User: What is the target, and where does the binder sit?

Target: MSGVNKTNGGVIAHALQRLRNQYGFKGSDKEARRLLGICRKVAGNTDKILISSKSLKAHGISAEKLKKLGIPDGKLFAIISRGVVISVMEVAEFRKRNK

Starting binder: SRPRRNLINLLRIARKYGLPEELRRRLAGVNFGDPDLVPVQVHQILARYIDKHPEYRDAAIRFLREFLREYGTPKEIAEEFVRALQ

The predicted pose of the binder on its target:
């Protein structure tokens, strides 16, 4: 498993910094890593997953939890490469990059 | 301009490490408008390519390490992007 053992549960600091600095994440770094680690697990082999209560509810991440953490439900992608969360970005920003 | 210089440097380093023409074409599409997302775009292009062409893995790793250093990505962050490519 590439990168997982070396990146604190498969989440790199860039992703945490974007959550904190760009999106106003209201939780601790530990909470951010837990959230993104859940995203990594739910995403399986895909290269992105929407950070939403719909996709994450089974792991204890409700809409109320996302609101408390300052995360807009269903508006951000966790970007995953080779099983590691490497970034977070808005859906709109992701779509701009694709051209 | 700075975006043009960054693209020239990206492609120069890609040629230095022998990255194939198809990969260099994809790298030429990197958007330098948001500096925070440049490492993400480059990493994703490389990862997708080496998933299908694993023989270029070592060259891609050397390219990424040198490019991120030259681009000015903080060392700890750059090492994490490189490690995630491995």
């Amino acid at each position: 498993m590439s990168g997982v053992n070396k990146t604190n549960g498969g989440v790199i600091a860039h992703a945490l910094q974007r959550l904190r600095n760009q999106y106003g994440f209201k939780g601790s770094d530990k909470e951010a890593r837990r959230l993104l680690g859940i995203c990594r697990k739910v995403a399986g082999n895909t290269d992105k997953i929407l950070i939403s209560s719909k996709s994450l509810k089974a792991h204890g991440i409700s809409a109320e939890k996302l609101k408390k953490l300052g995360i807009p439900d269903g508006k951000l992608f966790a970007i995953i490469s080779r099983g590691v969360v490497i970034s977070v970005m808005e859906v709109a920003e992701f779509r701009k990059r694709n051209k | 301009s700075r975006p043009r210089r960054n693209l020239i440097n990206l492609l120069r380093i890609a040629r230095k490490y022998g990255l194939p023409e198809e990969l260099r074409r994809r790298l030429a599409g990197v958007n330098f408008g948001d500096p925070d997302l440049v490492p993400v775009q480059v990493h994703q292009i490389l990862a997708r390519y080496i998933d299908k062409h694993p023989e270029y893995r070592d060259a891609a790793i050397r390219f990424l390490r040198e490019f991120l250093r030259e681009y000015g990505t903080p060392k700890e962050i750059a090492e994490e992007f490189v490690r995630a490519l491995q």

Reply: The target is bacterial 50S ribosomal protein L30, part of the large ribosomal subunit. Its site combines helical residues (His14, Arg18, Arg97), strand residues (Ser81, Val84, Ile86, Ser87) and loop residues (Ile12, Arg82). The 86-residue minibinder faces it with helices 3 and 5. All structures and binding effects here are model predictions, not experimental findings.

User: Each trial mutates the best design so far. What does binder Ala47 to Tyr do?

Reply: Predicted affinity falls sharply. Ala47, in helix 3, rests against target Arg82, while the variant has no reliable pose. A ring may be too bulky here.

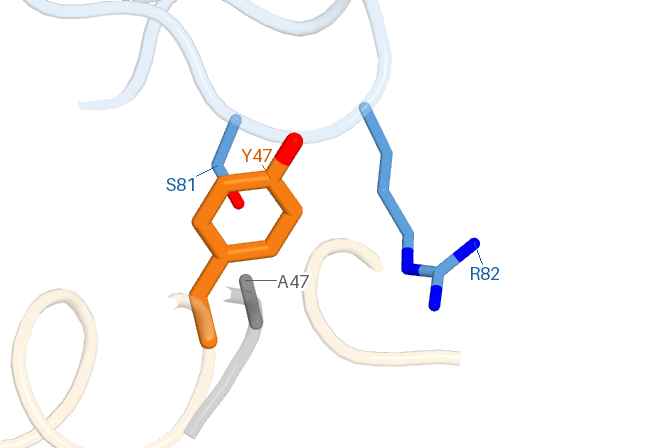
Ala47 to Tyr (old side chain gray, new orange) beside target Ser81 and Arg82 (blue). Dashes in these pictures mark polar contacts in a single prediction; the text counts only contacts that most of the models share.

User: And Val40 to Asn with Gln44 to Arg, in the same helix?

Reply: This is a much poorer predicted binder. Val40 packs against target His14 and Ser87, and Gln44 grazes target Asp47, Ile79 and Ile86. The variant cannot be placed confidently; either mutation could disturb that packing.

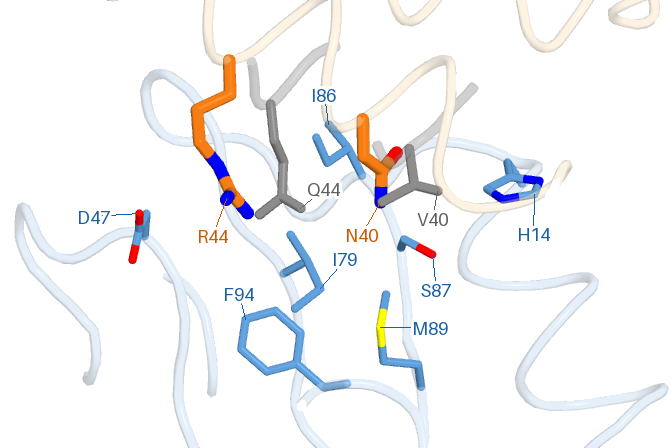
Val40 to Asn and Gln44 to Arg, with target His14, Asp47, Ile86 and Ser87.

User: What about Asp36 to Glu with Ala84 to Gly?

Reply: Predicted affinity falls. Asp36 in helix 3 forms a salt bridge with target Arg18, and Ala84 in helix 5 touches target Val84. The new pose is uncertain. Glutamate keeps the charge but reaches farther, while glycine may loosen the helix.

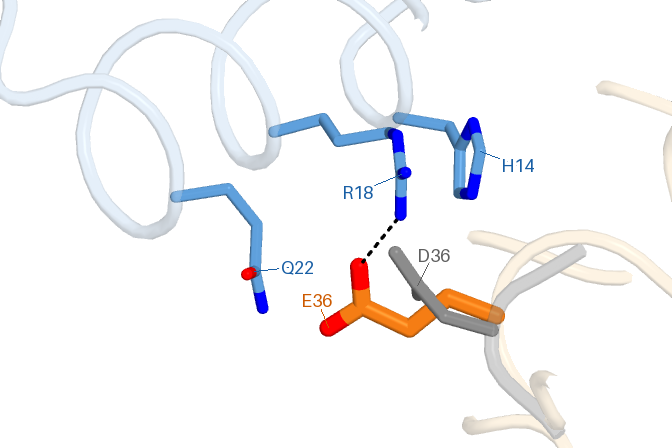
Asp36 to Glu near target His14 and Arg18.

User: Ile77 to Lys with Glu80 to Asp, both in helix 5?

Reply: Predicted affinity rises, and both are carried forward. Ile77 only brushes the target, whereas Lys77 lies against its His14 and hydrogen-bonds to its Gln17. Asp80 still touches target Ile12 but loses a hydrogen bond to the Ala13 backbone. Their contributions cannot be separated.

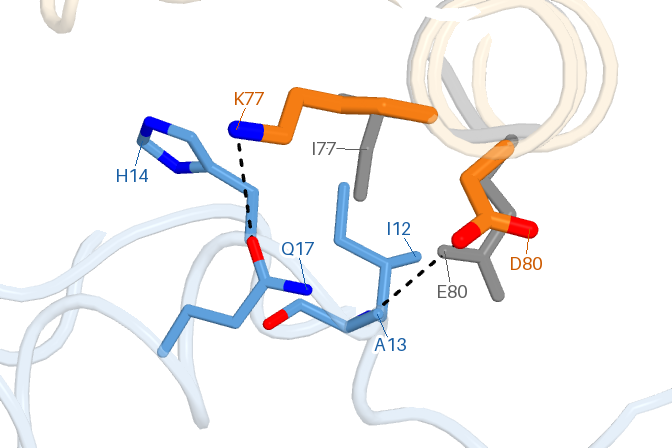
Ile77 to Lys and Glu80 to Asp, with target Ile12, Ala13, His14 and Gln17.

User: How does His43 to Tyr fare in helix 3?

Reply: Predicted affinity falls steeply. Both side chains hydrogen-bond to target Ser81 and touch Ile86, and tyrosine adds packing on Ser81. Other contacts shift, with binder Ala84 leaving target Val84, but they do not clearly explain the loss.

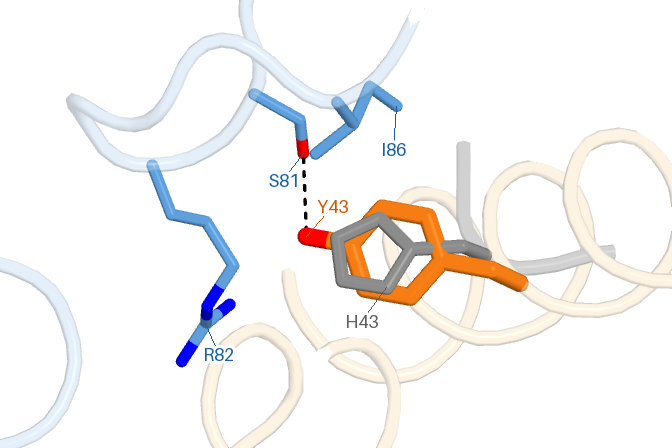
His43 to Tyr beside target Ser81, Arg82 and Ile86.

User: Asp80 to Ile with Leu85 to Gln?

Reply: The pair makes a far poorer predicted binder. Asp80 contacts target Ile12, and Leu85, also in helix 5, has a backbone hydrogen bond to target Arg82. With no dependable new pose, the cause stays open.

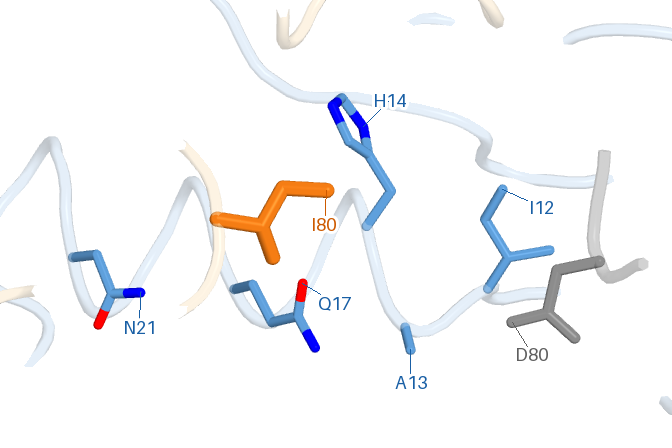
Asp80 to Ile, overlaid on the earlier pose, near target Ile12 and Ala13.

User: And Leu85 to Arg alone?

Reply: Predicted affinity falls a long way. Arginine could in principle keep the backbone bond to target Arg82, but no convincing pose emerges. Leucine may support the binder's own fold, which neither polar replacement would do as well.

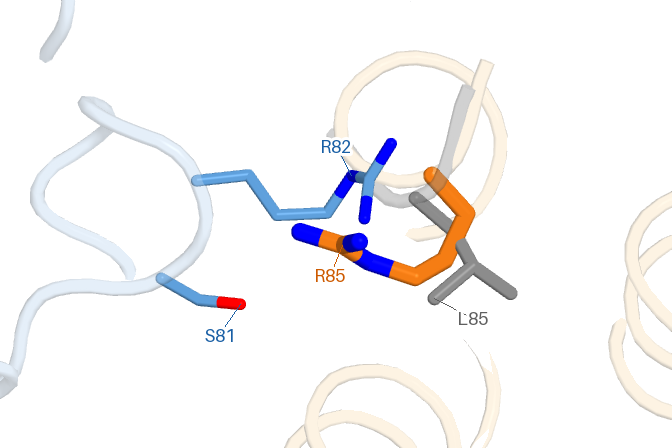
Leu85 to Arg, overlaid on the earlier pose, near target Ser81 and Arg82.

User: Leu37 to Ala with Lys77 to Met?

Reply: The result is a much poorer predicted binder. Leu37 in helix 3 lies against target Arg18, Glu93 and Arg97, and Lys77 bonds to target Gln17. The placement becomes uncertain; alanine probably leaves a gap, and methionine lacks lysine's hydrogen-bond donor.

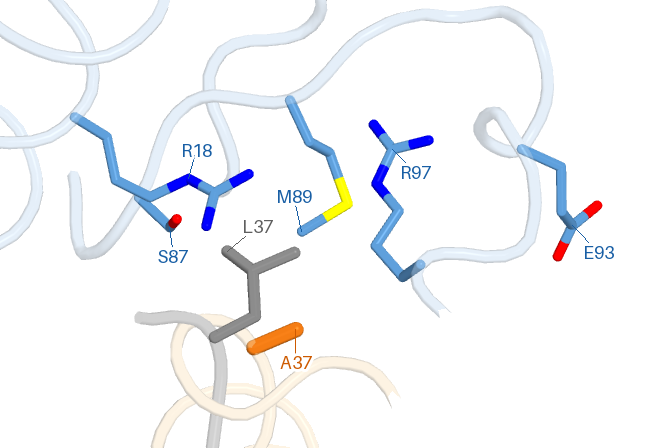
Leu37 to Ala among target Arg18, Glu93 and Arg97.

User: Asp36 to Ser with Phe81 to Met?

Reply: Predicted affinity falls heavily. Asp36 pairs with target Arg18 and has a backbone hydrogen bond with His14, while Phe81 in helix 5 covers target Ile12 and His14. The model settles on no pose, perhaps for want of the charge, the ring or both.

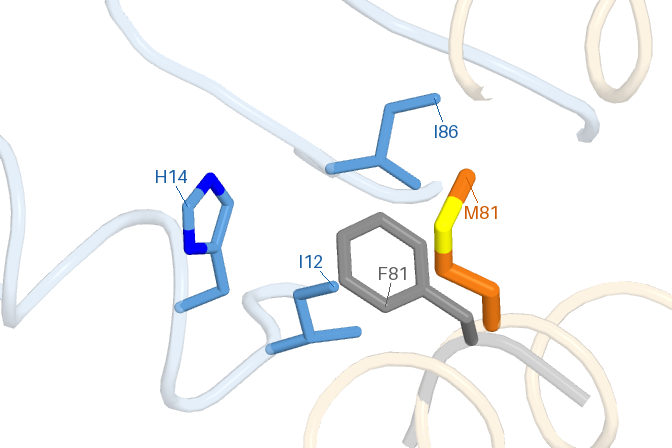
Phe81 to Met near target Ile12, His14 and Ile86.

User: Leu37 to Glu with Ala84 to Met?

Reply: This is a better predicted binder and becomes the best design so far. Where leucine only packed, Glu37 forms salt bridges with target Arg18 and Arg97 and hydrogen bonds with His14 and Ser87. Met84 extends alanine's contact with target Val84 to Ser81 and Ile86. An acid between arginines and a longer nonpolar chain on the strands both plausibly help, though neither is isolated.

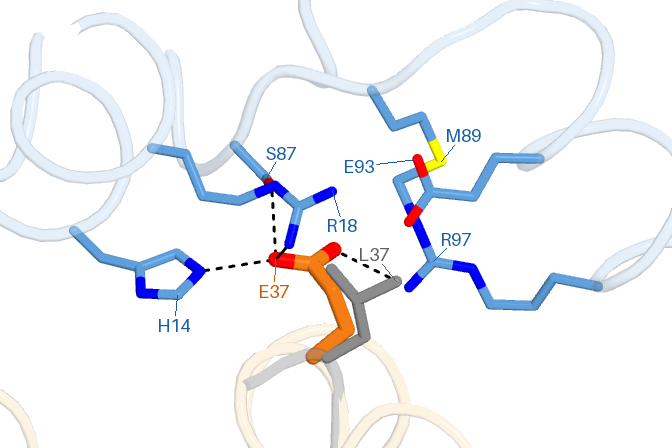
Leu37 to Glu among target His14, Arg18, Ser87 and Arg97.

User: Glu37 to Met with Ala47 to Phe?

Reply: Predicted affinity falls markedly. Methionine cannot make Glu37's salt bridges, and phenylalanine adds bulk where Ala47 skims target Ser81 and Arg82. Either might explain why the pose is unresolved.

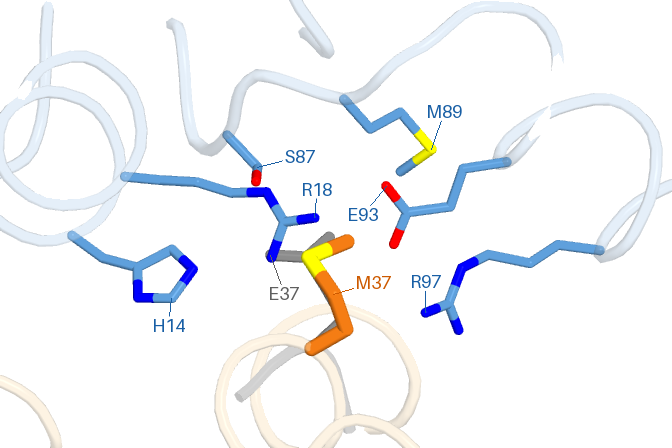
Glu37 to Met near target Arg18 and Arg97.

User: Glu37 to Thr with Ile50 to Trp?

Reply: That gives a far poorer predicted binder. Threonine is probably too short and lacks the charge for Glu37's network, and tryptophan may crowd target Arg82, which Ile50 in helix 3 touches. No trustworthy pose distinguishes these explanations.

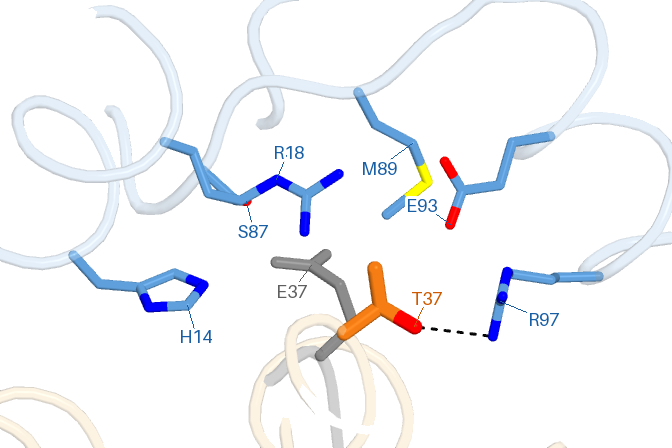
Glu37 to Thr near target His14, Arg18, Ser87 and Arg97.

User: Gln44 to Trp with Gln86 to Tyr, at the binder's tail?

Reply: Predicted affinity is essentially unchanged, and neither is kept. Trp44 trades contact with target Ile86 for Asp47, Ile79, Phe94 and Asn98, while Tyr86 loses a backbone hydrogen bond to target Arg82. The effects may cancel, or both may be small.

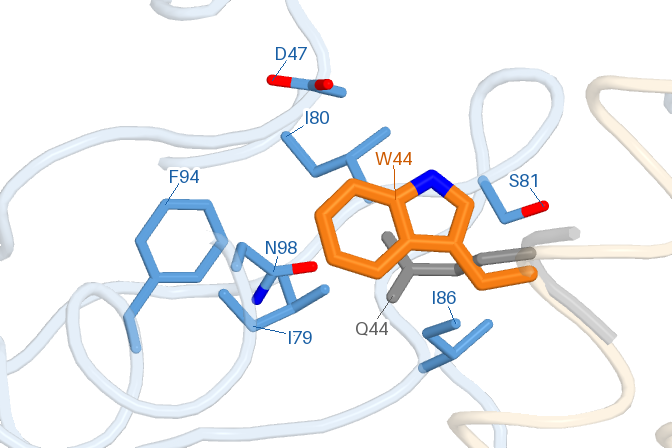
Gln44 to Trp with target Asp47, Ile79, Ile86, Phe94 and Asn98.

User: What does His43 to Tyr do in the current design?

Reply: Predicted affinity rises, so Tyr43 stays. His43 here only hydrogen-bonds to target Ser81; tyrosine keeps that bond and packs against Ser81 and Ile86. Binder Asp80 also gains a bond to the target's Ala13 backbone, although binder Arg48 loses its salt bridge to target Asp47. Only Glu37 and Met84 differ from the earlier attempt, so one or both apparently change how the ring fits.

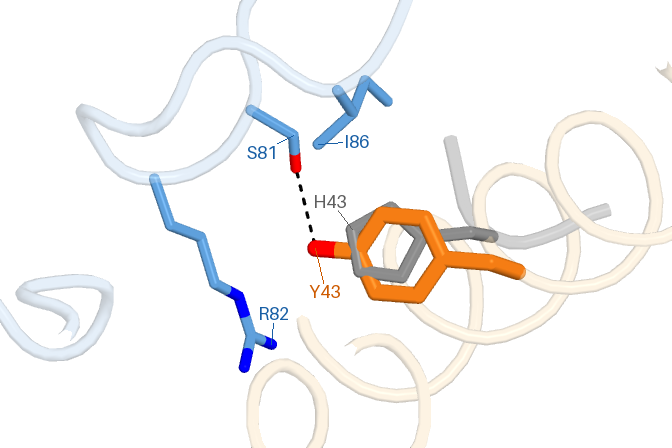
His43 to Tyr with target Ser81, Arg82 and Ile86.

User: Asn31 to Asp with Lys77 to Ile?

Reply: The variant is a better predicted binder, and both carry forward. Binder loop position 31 makes no lasting target contact either way. Restored Ile77 packs on target His14 but gives up lysine's hydrogen bonds to His14 and Gln17. The contacts do not explain the gain; a more negative binder may suit this arginine-rich site.

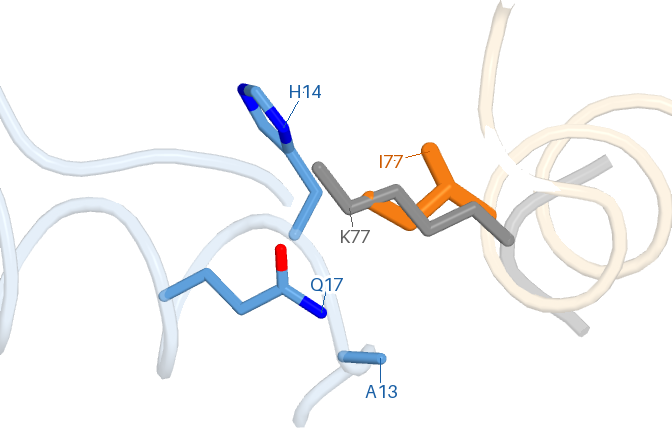
Lys77 to Ile beside target Ala13, His14 and Gln17.

User: Val40 to Gln with Asp80 to Tyr?

Reply: Predicted affinity falls substantially. Val40 sits against target His14 and Ser87, and Asp80 meets target Ile12 and the Ala13 backbone. Both replacements are larger and may not fit, though the pose is too doubtful to tell.

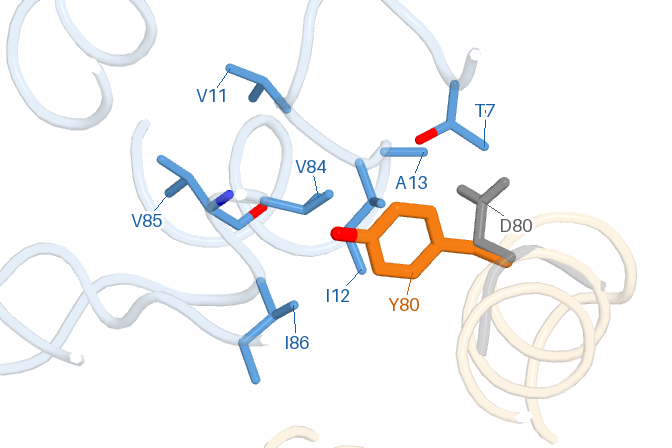
Asp80 to Tyr, overlaid on the earlier pose, near target Ile12 and Ala13.

User: And Gln44 to Asn?

Reply: It is a much poorer predicted binder. Gln44 touches target Ile86, but the binder now adopts a different pose, with Asn44 against target Ile49 and Leu50 and bonded to the Leu50 backbone. The shorter side chain may no longer support the original placement.

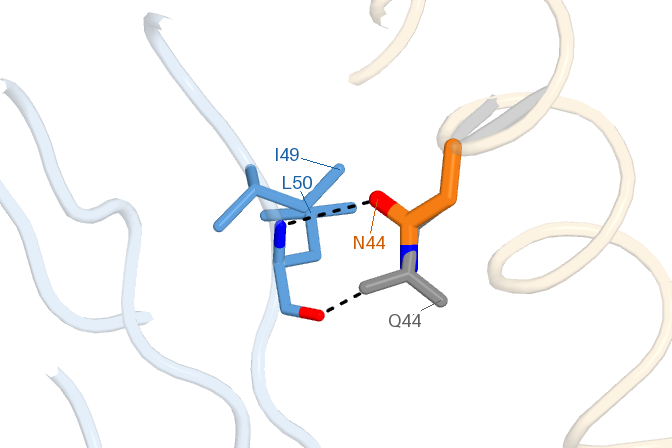
Gln44 to Asn, with the old binder overlaid on the new pose, near target Ile49 and Leu50.

User: Which design is best overall?

Reply: The one combining Asn31 to Asp, Leu37 to Glu, His43 to Tyr, Glu80 to Asp and Ala84 to Met. It is a far better predicted binder than the start, with a confidently modelled interface.

Sequence: SRPRRNLINLLRIARKYGLPEELRRRLAGVDFGDPDEVPVQVYQILARYIDKHPEYRDAAIRFLREFLREYGTPKEIAEDFVRMLQ

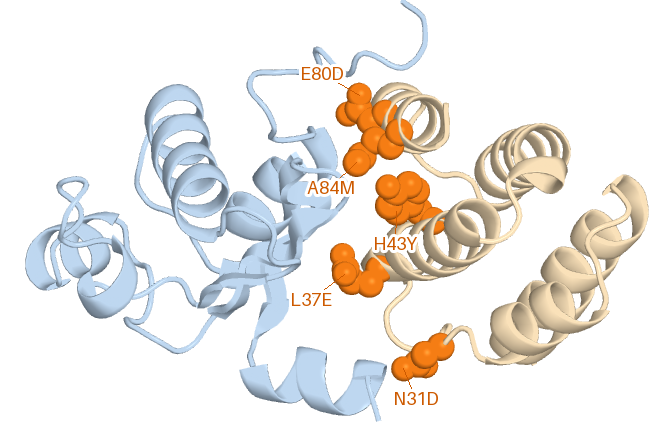
The final complex, target pale blue and binder pale orange, with side chains that differ from the start as orange spheres.

User: What does this target want from a binder?

Reply: The predictions favor acids facing its arginines: binder Asp34, Asp36 and Glu37 at target Arg18, Glu37 also at Arg97, and Asp51 at Arg82. They favor nonpolar packing from binder Val40, Ile77 and Phe81 around target His14, and from Met84 across target Val84 and Ile86. Binder Asp80 supplies a short acid at the target's Ala13 backbone, and Tyr43 a hydrogen-bonding ring at target Ser81, favored only with Glu37 and Met84 present.

On the binder, single mutations argue against Tyr47, Arg85 and Asn44. Paired mutations, less conclusively, argue against removing the acid at 36 or 37, making 40 polar, losing the ring at 81, or adding bulk at 50 or 80.